Researcher: An exposed isoleucine on a helix of the target stands out here, because four side chains of the starting binder lean on it. The target is a HicB-family antitoxin from Methylophaga, possibly one domain of it, and the binder is a 74-residue minibinder.
Target sequence: MSKYNVMNVGGYKAVVKYDPEIEMFRGEFVGLNGGADFYADDTGGLKLEAMKSLQIFLDSCRKRGIKPTKQFSGRFNVRISPSLHERLAITAESKGISINRLVEDVLDERVRA
Starting binder: MSKLDVAKEMLKKLLAGSPDPEEDIKAIAEKVAKLSKKDQALFKNYVIQQYFKAKDPGDKEKVEQLLAAIEALN

This is the structural model for those sequences.
Amino acid sequence: MSKYNVMNVGGYKAVVKYDPEIEMFRGEFVGLNGGADFYADDTGGLKLEAMKSLQIFLDSCRKRGIKPTKQFSGRFNVRISPSLHERLAITAESKGISINRLVEDVLDERVRA
Amino acid sequence: MSKLDVAKEMLKKLLAGSPDPEEDIKAIAEKVAKLSKKDQALFKNYVIQQYFKAKDPGDKEKVEQLLAAIEALN
Repeated sequence: MSKYNVMNVGGYKAVVKYDPEIEMFRGEFVGLNGGADFYADDTGGLKLEAMKSLQIFLDSCRKRGIKPTKQFSGRFNVRISPSLHERLAITAESKGISINRLVEDVLDERVRA
Repeated sequence: MSKLDVAKEMLKKLLAGSPDPEEDIKAIAEKVAKLSKKDQALFKNYVIQQYFKAKDPGDKEKVEQLLAAIEALN
């Protein structure tokens, strides 16, 4: 299981991890309609840098009449191996459901946990 | 003078007054894209600091545009 720290900042979620190459923590906000990444030298500065970056992003959105969060359609493209594609098709048929439904069920269970 | 210090000086000049802010913003963003990943992170923190120090709405707007240009190149 991959380990990510998730922060809540001003009603928004950010994923944070330490980057040893630059020796800094880097945070990325999830689902924003643009970028508000932030960097801190230590965990003590993470919240402040997150709040600063988010504030600038939100101010810009407000001035331009842009919604801060992306609107998710539920449609996206993936590329998977031909063998996995075949296994999904066979499994979906054996269960009497569409490949789309099977994929949604599997993904929902995986990201919920 | 480090490449990071050059980028910071370019930002100071932009905020002190520029006849063509859009061109200067592009030049800064291109310079930043060639910095190390660490220096890009340090520069971004510096730009954010300048946003909150700026009293003039026009300077805040220039910083917003610069941040957007940097993000577009990352």
That isoleucine is Ile56. What surrounds it?

Modeller: The binder's Ile48, Tyr51 and Phe52 on helix 3 and Leu67 on helix 4 all cover the target's Ile56. Around it lie basic Lys52, Lys63 and Arg64, and acidic Glu49 and Asp59. Further along, helix 3 meets Asp37, Tyr39 and a loop with Glu21 and Ile22. Structures and binding outcomes alike come from a model's calculations; nothing here is measured.

Researcher: The first mutant carries K44Y and I48K, both on helix 3. True or false: the pair strengthens binding to the target?

Modeller: True, predicted binding improves, and the mutant becomes the running best. Tyr44 keeps Lys44's hydrogen bond to the backbone of the target's Asp37 and adds packing on Asp37 and Tyr39. Lys48 gives up Ile48's contact with Lys52, stays against Ser53 and Ile56, and gains a salt bridge with Glu49. A plausible reason is that lysine offers Glu49 an opposite charge, though the pair doesn't separate the two effects.

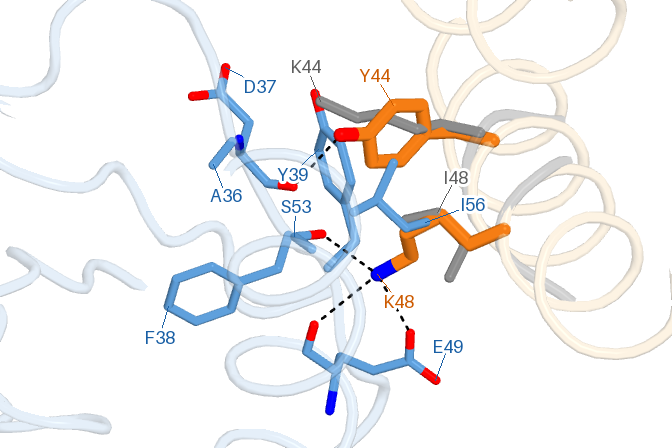
Close-up of K44Y and I48K, old side chains gray and new ones orange, with target residues Ala36, Asp37, Phe38, Tyr39, Glu49, Ser53 and Ile56 in blue. Each close-up shows one of several predicted models, with close polar atoms joined by dashes; the text goes by what most predictions agree on, which may be fewer bonds.

Researcher: Next, K37Q and K38N, where helix 3 passes the Glu21–Ile22 loop. In what direction, if any, would they move binding?

Modeller: Downward, and by a large predicted margin. Lys37 only grazes Glu21 and Ile22 beforehand, while Lys38 rests on Ile22. The mutant's placement is too uncertain to read new contacts. Perhaps losing two positive charges beside acidic Asp19, Glu21 and Glu23 hurts.

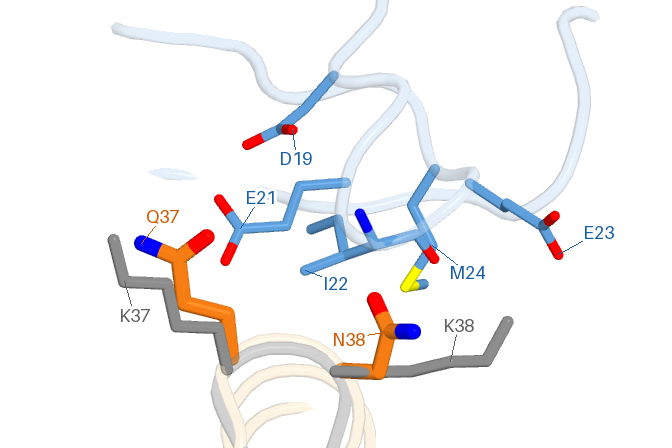
Close-up of K37Q and K38N, laid onto the earlier design's pose, with target residues Asp19, Glu21, Ile22, Glu23 and Met24.

Researcher: From the same running best, would K48Y with E64N, the latter on helix 4, be a gain or a loss?

Modeller: A loss, and a large one by prediction. Tyr48 reaches the backbone of Asp37 and covers Lys52, Ser53 and Ile56, but the Glu49 salt bridge goes. Asn64 just grazes Ile56 and Ser60, where Glu64 had paired with Lys63 and Arg64. Tyr44 also loses Asp37, and Leu67 leaves Ile56. Neutral asparagine probably suits that basic corner poorly.

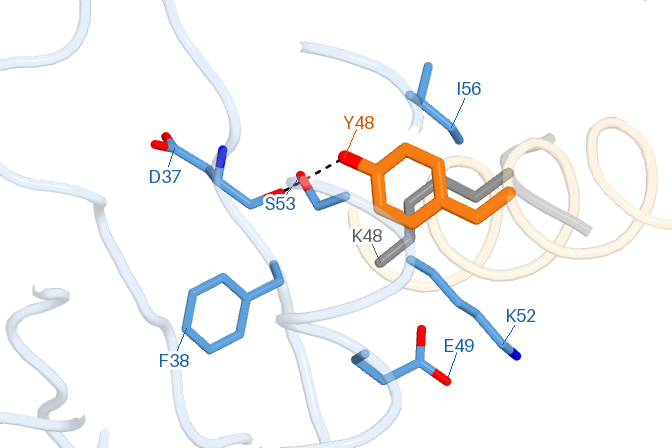
Close-up of K48Y, with target residues Asp37, Phe38, Glu49, Lys52, Ser53 and Ile56.

Researcher: True or false: K37R with K48R strengthens binding to the target?

Modeller: False; predicted binding gets weaker. Arg37 does gain salt bridges with Asp19 and Glu21. Arg48, however, trades Glu49 for the backbone of Asp37, and Tyr44 loses its contacts with Asp37. Arg48 may be crowding Tyr44 there, being larger than lysine.

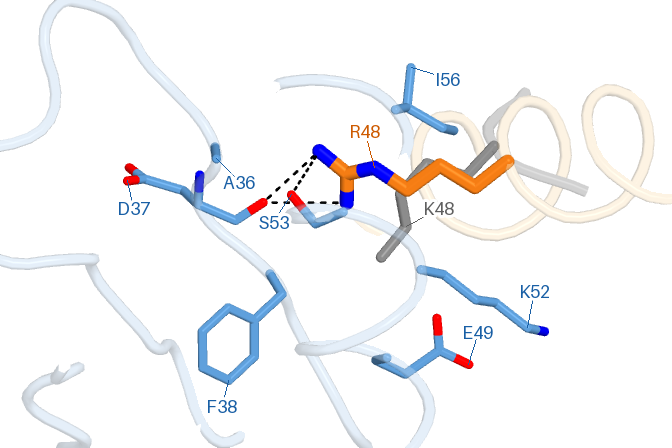
Close-up of K48R, with target residues Ala36, Asp37, Phe38, Glu49, Lys52, Ser53 and Ile56.

Researcher: On helix 4, in what direction would E61D and L67H move binding?

Modeller: Downward, far down in the prediction. In the running best, Glu61 pairs with Lys63 and Arg64, and Leu67 covers Ile56. The mutant has no reliable placement, so its contacts can't be compared. Polar histidine is likely a poorer match than leucine for greasy Ile56.

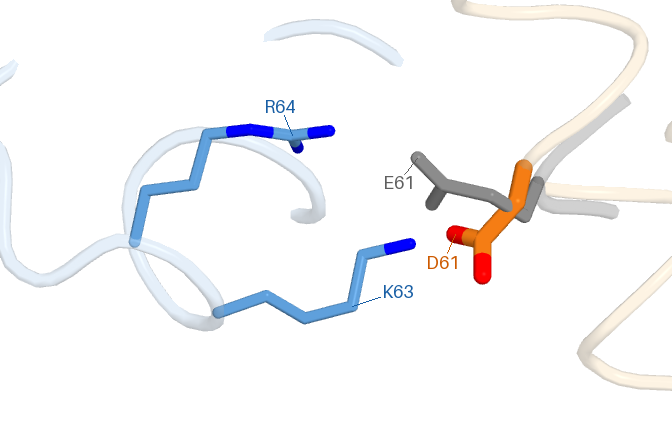
Close-up of E61D, laid onto the earlier design's pose, with target residues Lys63 and Arg64.

Researcher: Would K48R with E71P, near the end of helix 4, be a gain or a loss?

Modeller: A loss, again large by prediction. Arg48 swaps Glu49 for the backbone of Asp37, and Tyr44 lets go of Asp37 and Tyr39. Pro71 loses Glu71's packing on Gly35, although Leu73 picks up Tyr39 and a hydrogen bond from its own backbone to Arg26. Proline fits badly within a helix, which may contribute.

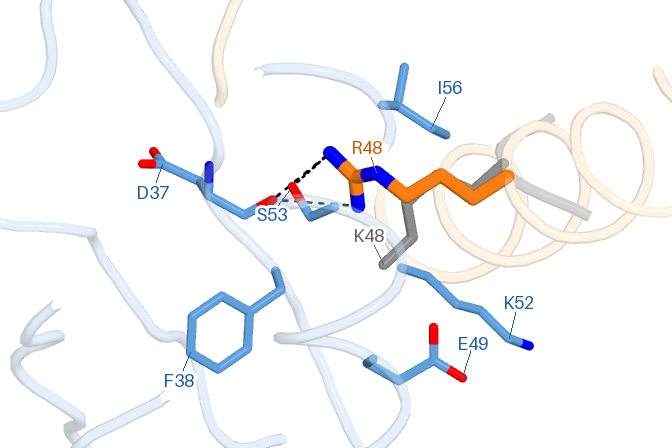
Close-up of K48R, with target residues Asp37, Phe38, Glu49, Lys52, Ser53 and Ile56.

Researcher: True or false: N45H with K48Y strengthens binding?

Modeller: False; predicted binding is far weaker. His45 keeps Asn45's hydrogen bond to the backbone of Tyr39 and adds packing on Met24, Tyr39 and Glu49. Tyr48 still touches Ser53 and Ile56 but gives up the Glu49 salt bridge, and Tyr44 loses Asp37. With contacts both won and lost, they don't account for so large a drop.

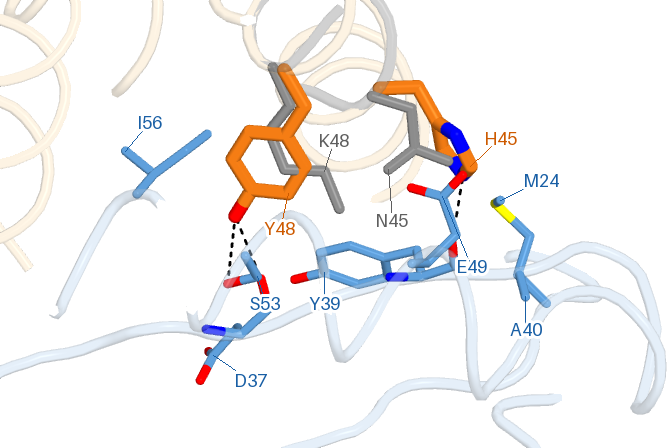
Close-up of N45H and K48Y, with target residues Met24, Asp37, Tyr39, Ala40, Glu49, Ser53 and Ile56.

Researcher: Y51F and E61Q each remove a polar or charged group. In what direction does binding go?

Modeller: Downward, according to the prediction. Phe51 still covers Ile56 but loses Tyr51's hydrogen bond to Asp59. Gln61 has no steady contact, where Glu61 paired with Lys63 and Arg64. The likely cost is in those polar links, since the greasy contact survives.

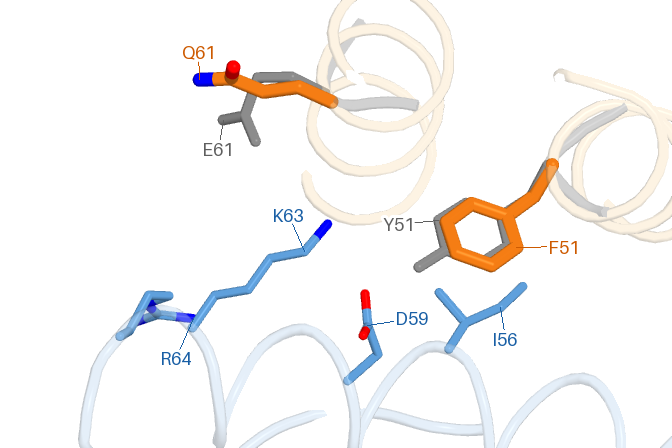
Close-up of Y51F and E61Q, with target residues Ile56, Asp59, Lys63 and Arg64.

Researcher: Now Y44K, which restores the starting residue, together with E71R. A gain or a loss?

Modeller: A gain in predicted binding, and this mutant becomes the running best. Lys44 forms a salt bridge with Asp37 in place of Tyr44's packing. Arg71 keeps Glu71's contact with Gly35 and pairs with Glu28, despite sitting near Arg26. Lys48 shifts from Glu49 and Ser53's hydrogen bond to the backbone of Asp37, still resting on Ser53 and Ile56. Two new pairings of opposite charge plausibly help, but their shares are unknown.

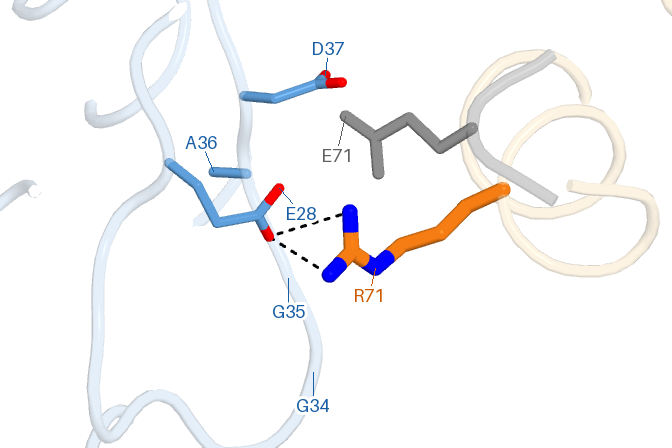
Close-up of E71R, with target residues Glu28, Gly34, Gly35, Ala36 and Asp37.

Researcher: Against this new running best, true or false: K60L with L67H strengthens binding?

Modeller: False; the predicted drop is large. Leu60 loses Lys60's faint contact with Lys63. His67 still lies against Ile56, but Glu64 no longer packs on Ser60 or Lys63, and Lys48 returns to Glu49. Histidine's polarity may again suit Ile56 less well than leucine.

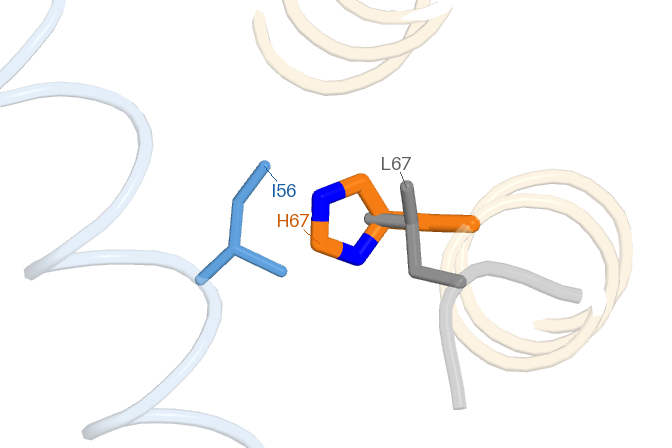
Close-up of L67H, with target residue Ile56.

Researcher: In what direction would F52V and E64Q move binding?

Modeller: Downward, with a large predicted loss. Phe52 had covered the target's Lys52, Gln55 and Ile56, while Glu64 paired with Lys63. The mutant's position is unreliable, so nothing can be said of its new contacts. Valine is smaller than phenylalanine and probably covers less of that surface.

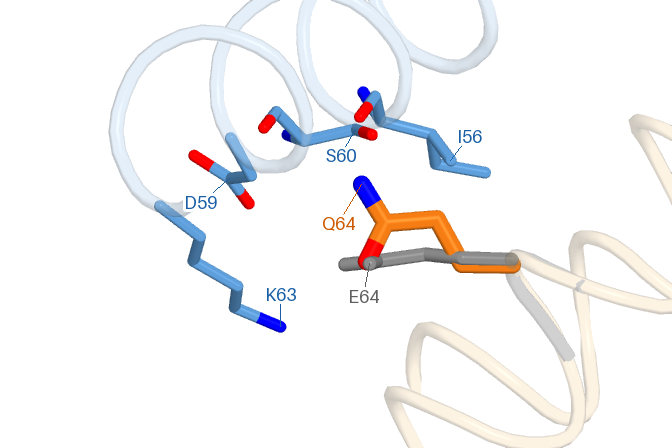
Close-up of E64Q, laid onto the earlier design's pose, with target residues Ile56, Asp59, Ser60 and Lys63.

Researcher: Would K38R with R71Y be a gain or a loss?

Modeller: A loss in predicted binding. Arg38 keeps Ile22 but drops Met24. Tyr71 forms hydrogen bonds with Asp37 and its backbone, yet gives up the salt bridge with Glu28; Lys37 also loses Glu21. Uncharged tyrosine can't replace arginine's pairing with Glu28, which may matter here.

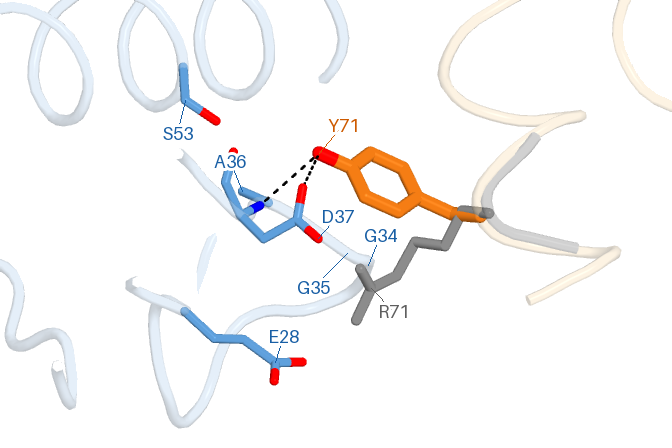
Close-up of R71Y, with target residues Glu28, Gly34, Gly35, Ala36, Asp37 and Ser53.

Researcher: True or false: L42K with R71K strengthens binding?

Modeller: False; it weakens in the prediction. Lys42 loses Leu42's light touch on Met24. Lys71 merely grazes Gly35 and no longer pairs with Glu28, while Lys44 loses Asp37. Lys38 and Glu61 gain salt bridges with Glu23 and Lys63, without rescuing the result. Positive charge at 71 seems insufficient unless it engages Glu28.

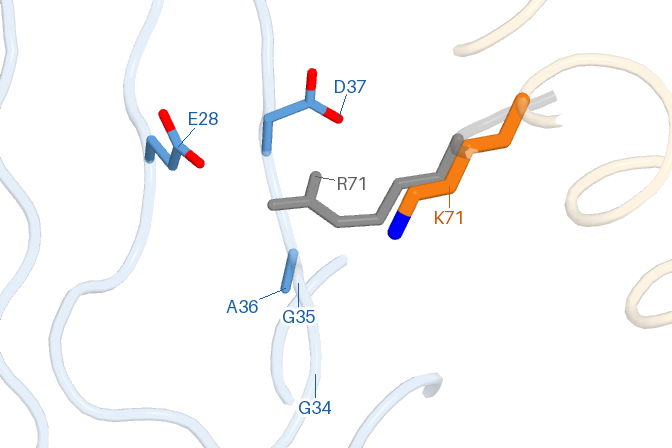
Close-up of R71K, with target residues Glu28, Gly34, Gly35, Ala36 and Asp37.

Researcher: K48I restores another starting residue, here alongside F52E. Which direction?

Modeller: Downward, by prediction. Ile48 packs on Lys52, Ser53 and Ile56 but loses the backbone of Asp37. Glu52 gains a salt bridge with the target's Lys52 while abandoning Gln55 and Ile56. A charged side chain is probably a poor replacement for an aromatic one over Ile56.

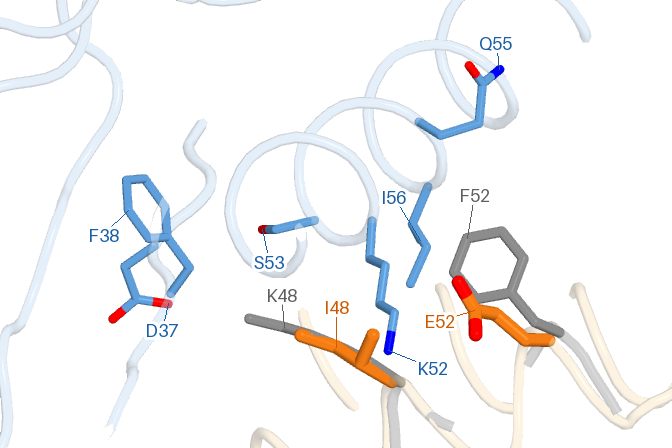
Close-up of K48I and F52E, with target residues Asp37, Phe38, Lys52, Ser53, Gln55 and Ile56.

Researcher: Would K48Y with E64K be a gain or a loss?

Modeller: A loss, and a large one in the prediction. Lys48 had held the backbone of Asp37, and Glu64 had paired with Lys63. The mutant can't be placed with confidence. Lys64 would bring positive charge towards Lys63 and Arg64, a likely source of repulsion.

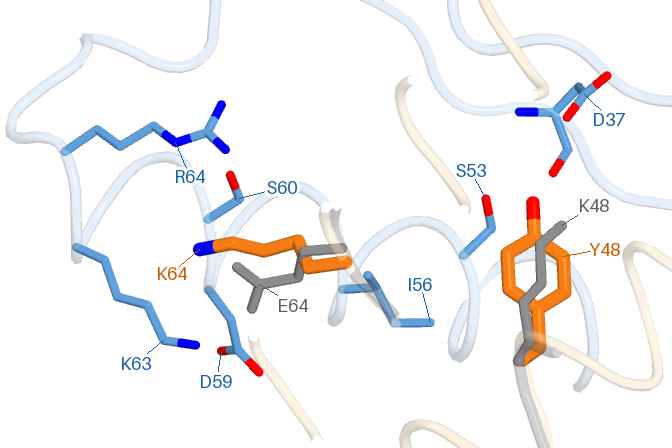
Close-up of K48Y and E64K, laid onto the earlier design's pose, with target residues Asp37, Ser53, Ile56, Asp59, Ser60, Lys63 and Arg64.

Researcher: True or false: A41L with K44V strengthens binding?

Modeller: False; predicted binding weakens. Leu41 adds Met24 to Ala41's contact with Tyr39, but Val44 touches nothing steadily. Lys38 leaves Ile22 for the target's Asp41, and Lys37 loses Glu21. Valine has no charge to offer Asp37, which may outweigh the extra packing.

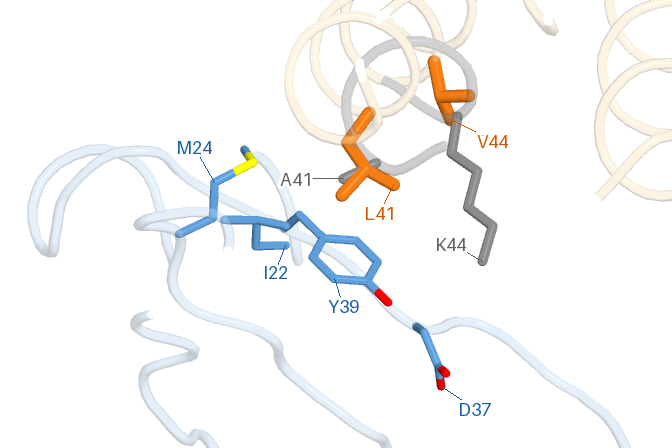
Close-up of A41L and K44V, with target residues Ile22, Met24, Asp37 and Tyr39.

Researcher: In what direction would E64D and R71H move binding?

Modeller: Downward in the prediction. Asp64 pairs with both Lys63 and Arg64 but no longer packs on Ser60 or Lys63. His71 loses Arg71's contacts with Glu28 and Gly35. Aspartate is shorter than glutamate, so it may keep the charge but lose coverage.

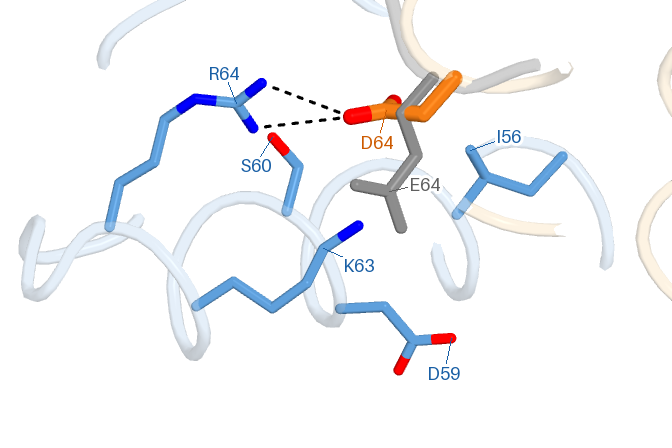
Close-up of E64D, with target residues Ile56, Asp59, Ser60, Lys63 and Arg64.

Researcher: Finally, K37Y with F52Y: a gain or a loss?

Modeller: A loss in predicted binding. Tyr37 stays on Ile22 but drops the salt bridges with Asp19 and Glu21. Tyr52 gains a hydrogen bond to the backbone of the target's Lys52, keeps Ile56 and loses Gln55. The missing positive charge at 37 is a reasonable suspect.

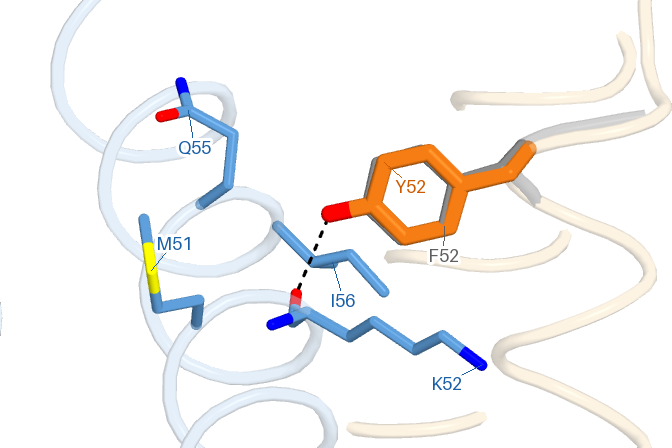
Close-up of F52Y, with target residues Met51, Lys52, Gln55 and Ile56.

Researcher: Which design is best overall, then?

Modeller: The one carrying I48K and E71R relative to the start, with Lys44 back in place. Its predicted binding is far better than the starting design's, and its modelled interface is confident.
Final binder: MSKLDVAKEMLKKLLAGSPDPEEDIKAIAEKVAKLSKKDQALFKNYVKQQYFKAKDPGDKEKVEQLLAAIRALN

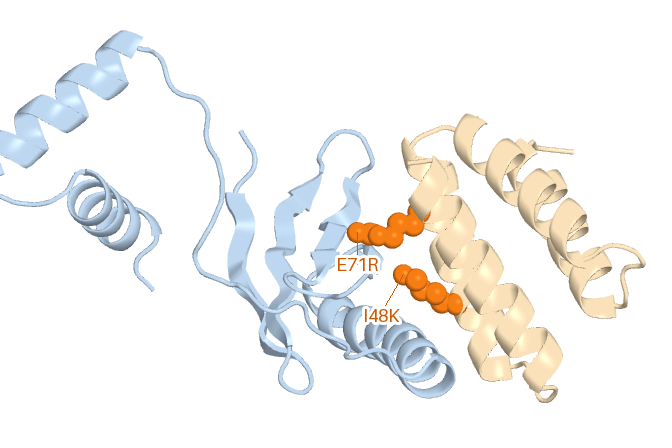
The whole final complex, target pale blue and binder pale orange, with the side chains that differ from the start as orange spheres.

Researcher: What does this target want from a binder?

Modeller: The predictions favor a greasy centre over Ile56, ringed by matched charges. Phe52 and Leu67 supply that centre; valine, glutamate or tyrosine at 52, and histidine at 67, appear only in losing mutants. Tyr51 adds a polar link to Asp59.

Lysines at 37, 38 and 44 suit the acidic stretch from Asp19 to Asp37. Tyrosine at 44 also features in an improvement, so lysine isn't the only workable choice there. At 48, lysine is favored over the tyrosine, arginine and isoleucine tried, although its partner can be Glu49 or the backbone of Asp37.

On helix 4, Glu64 faces Lys63 and Arg64. Neutral or positive replacements accompany large losses, and even aspartate sits in a weaker mutant. At 71, arginine reaching Glu28 looks best, while proline is one to avoid. Every mutant pairs two substitutions, so these are leanings for each position, not isolated effects.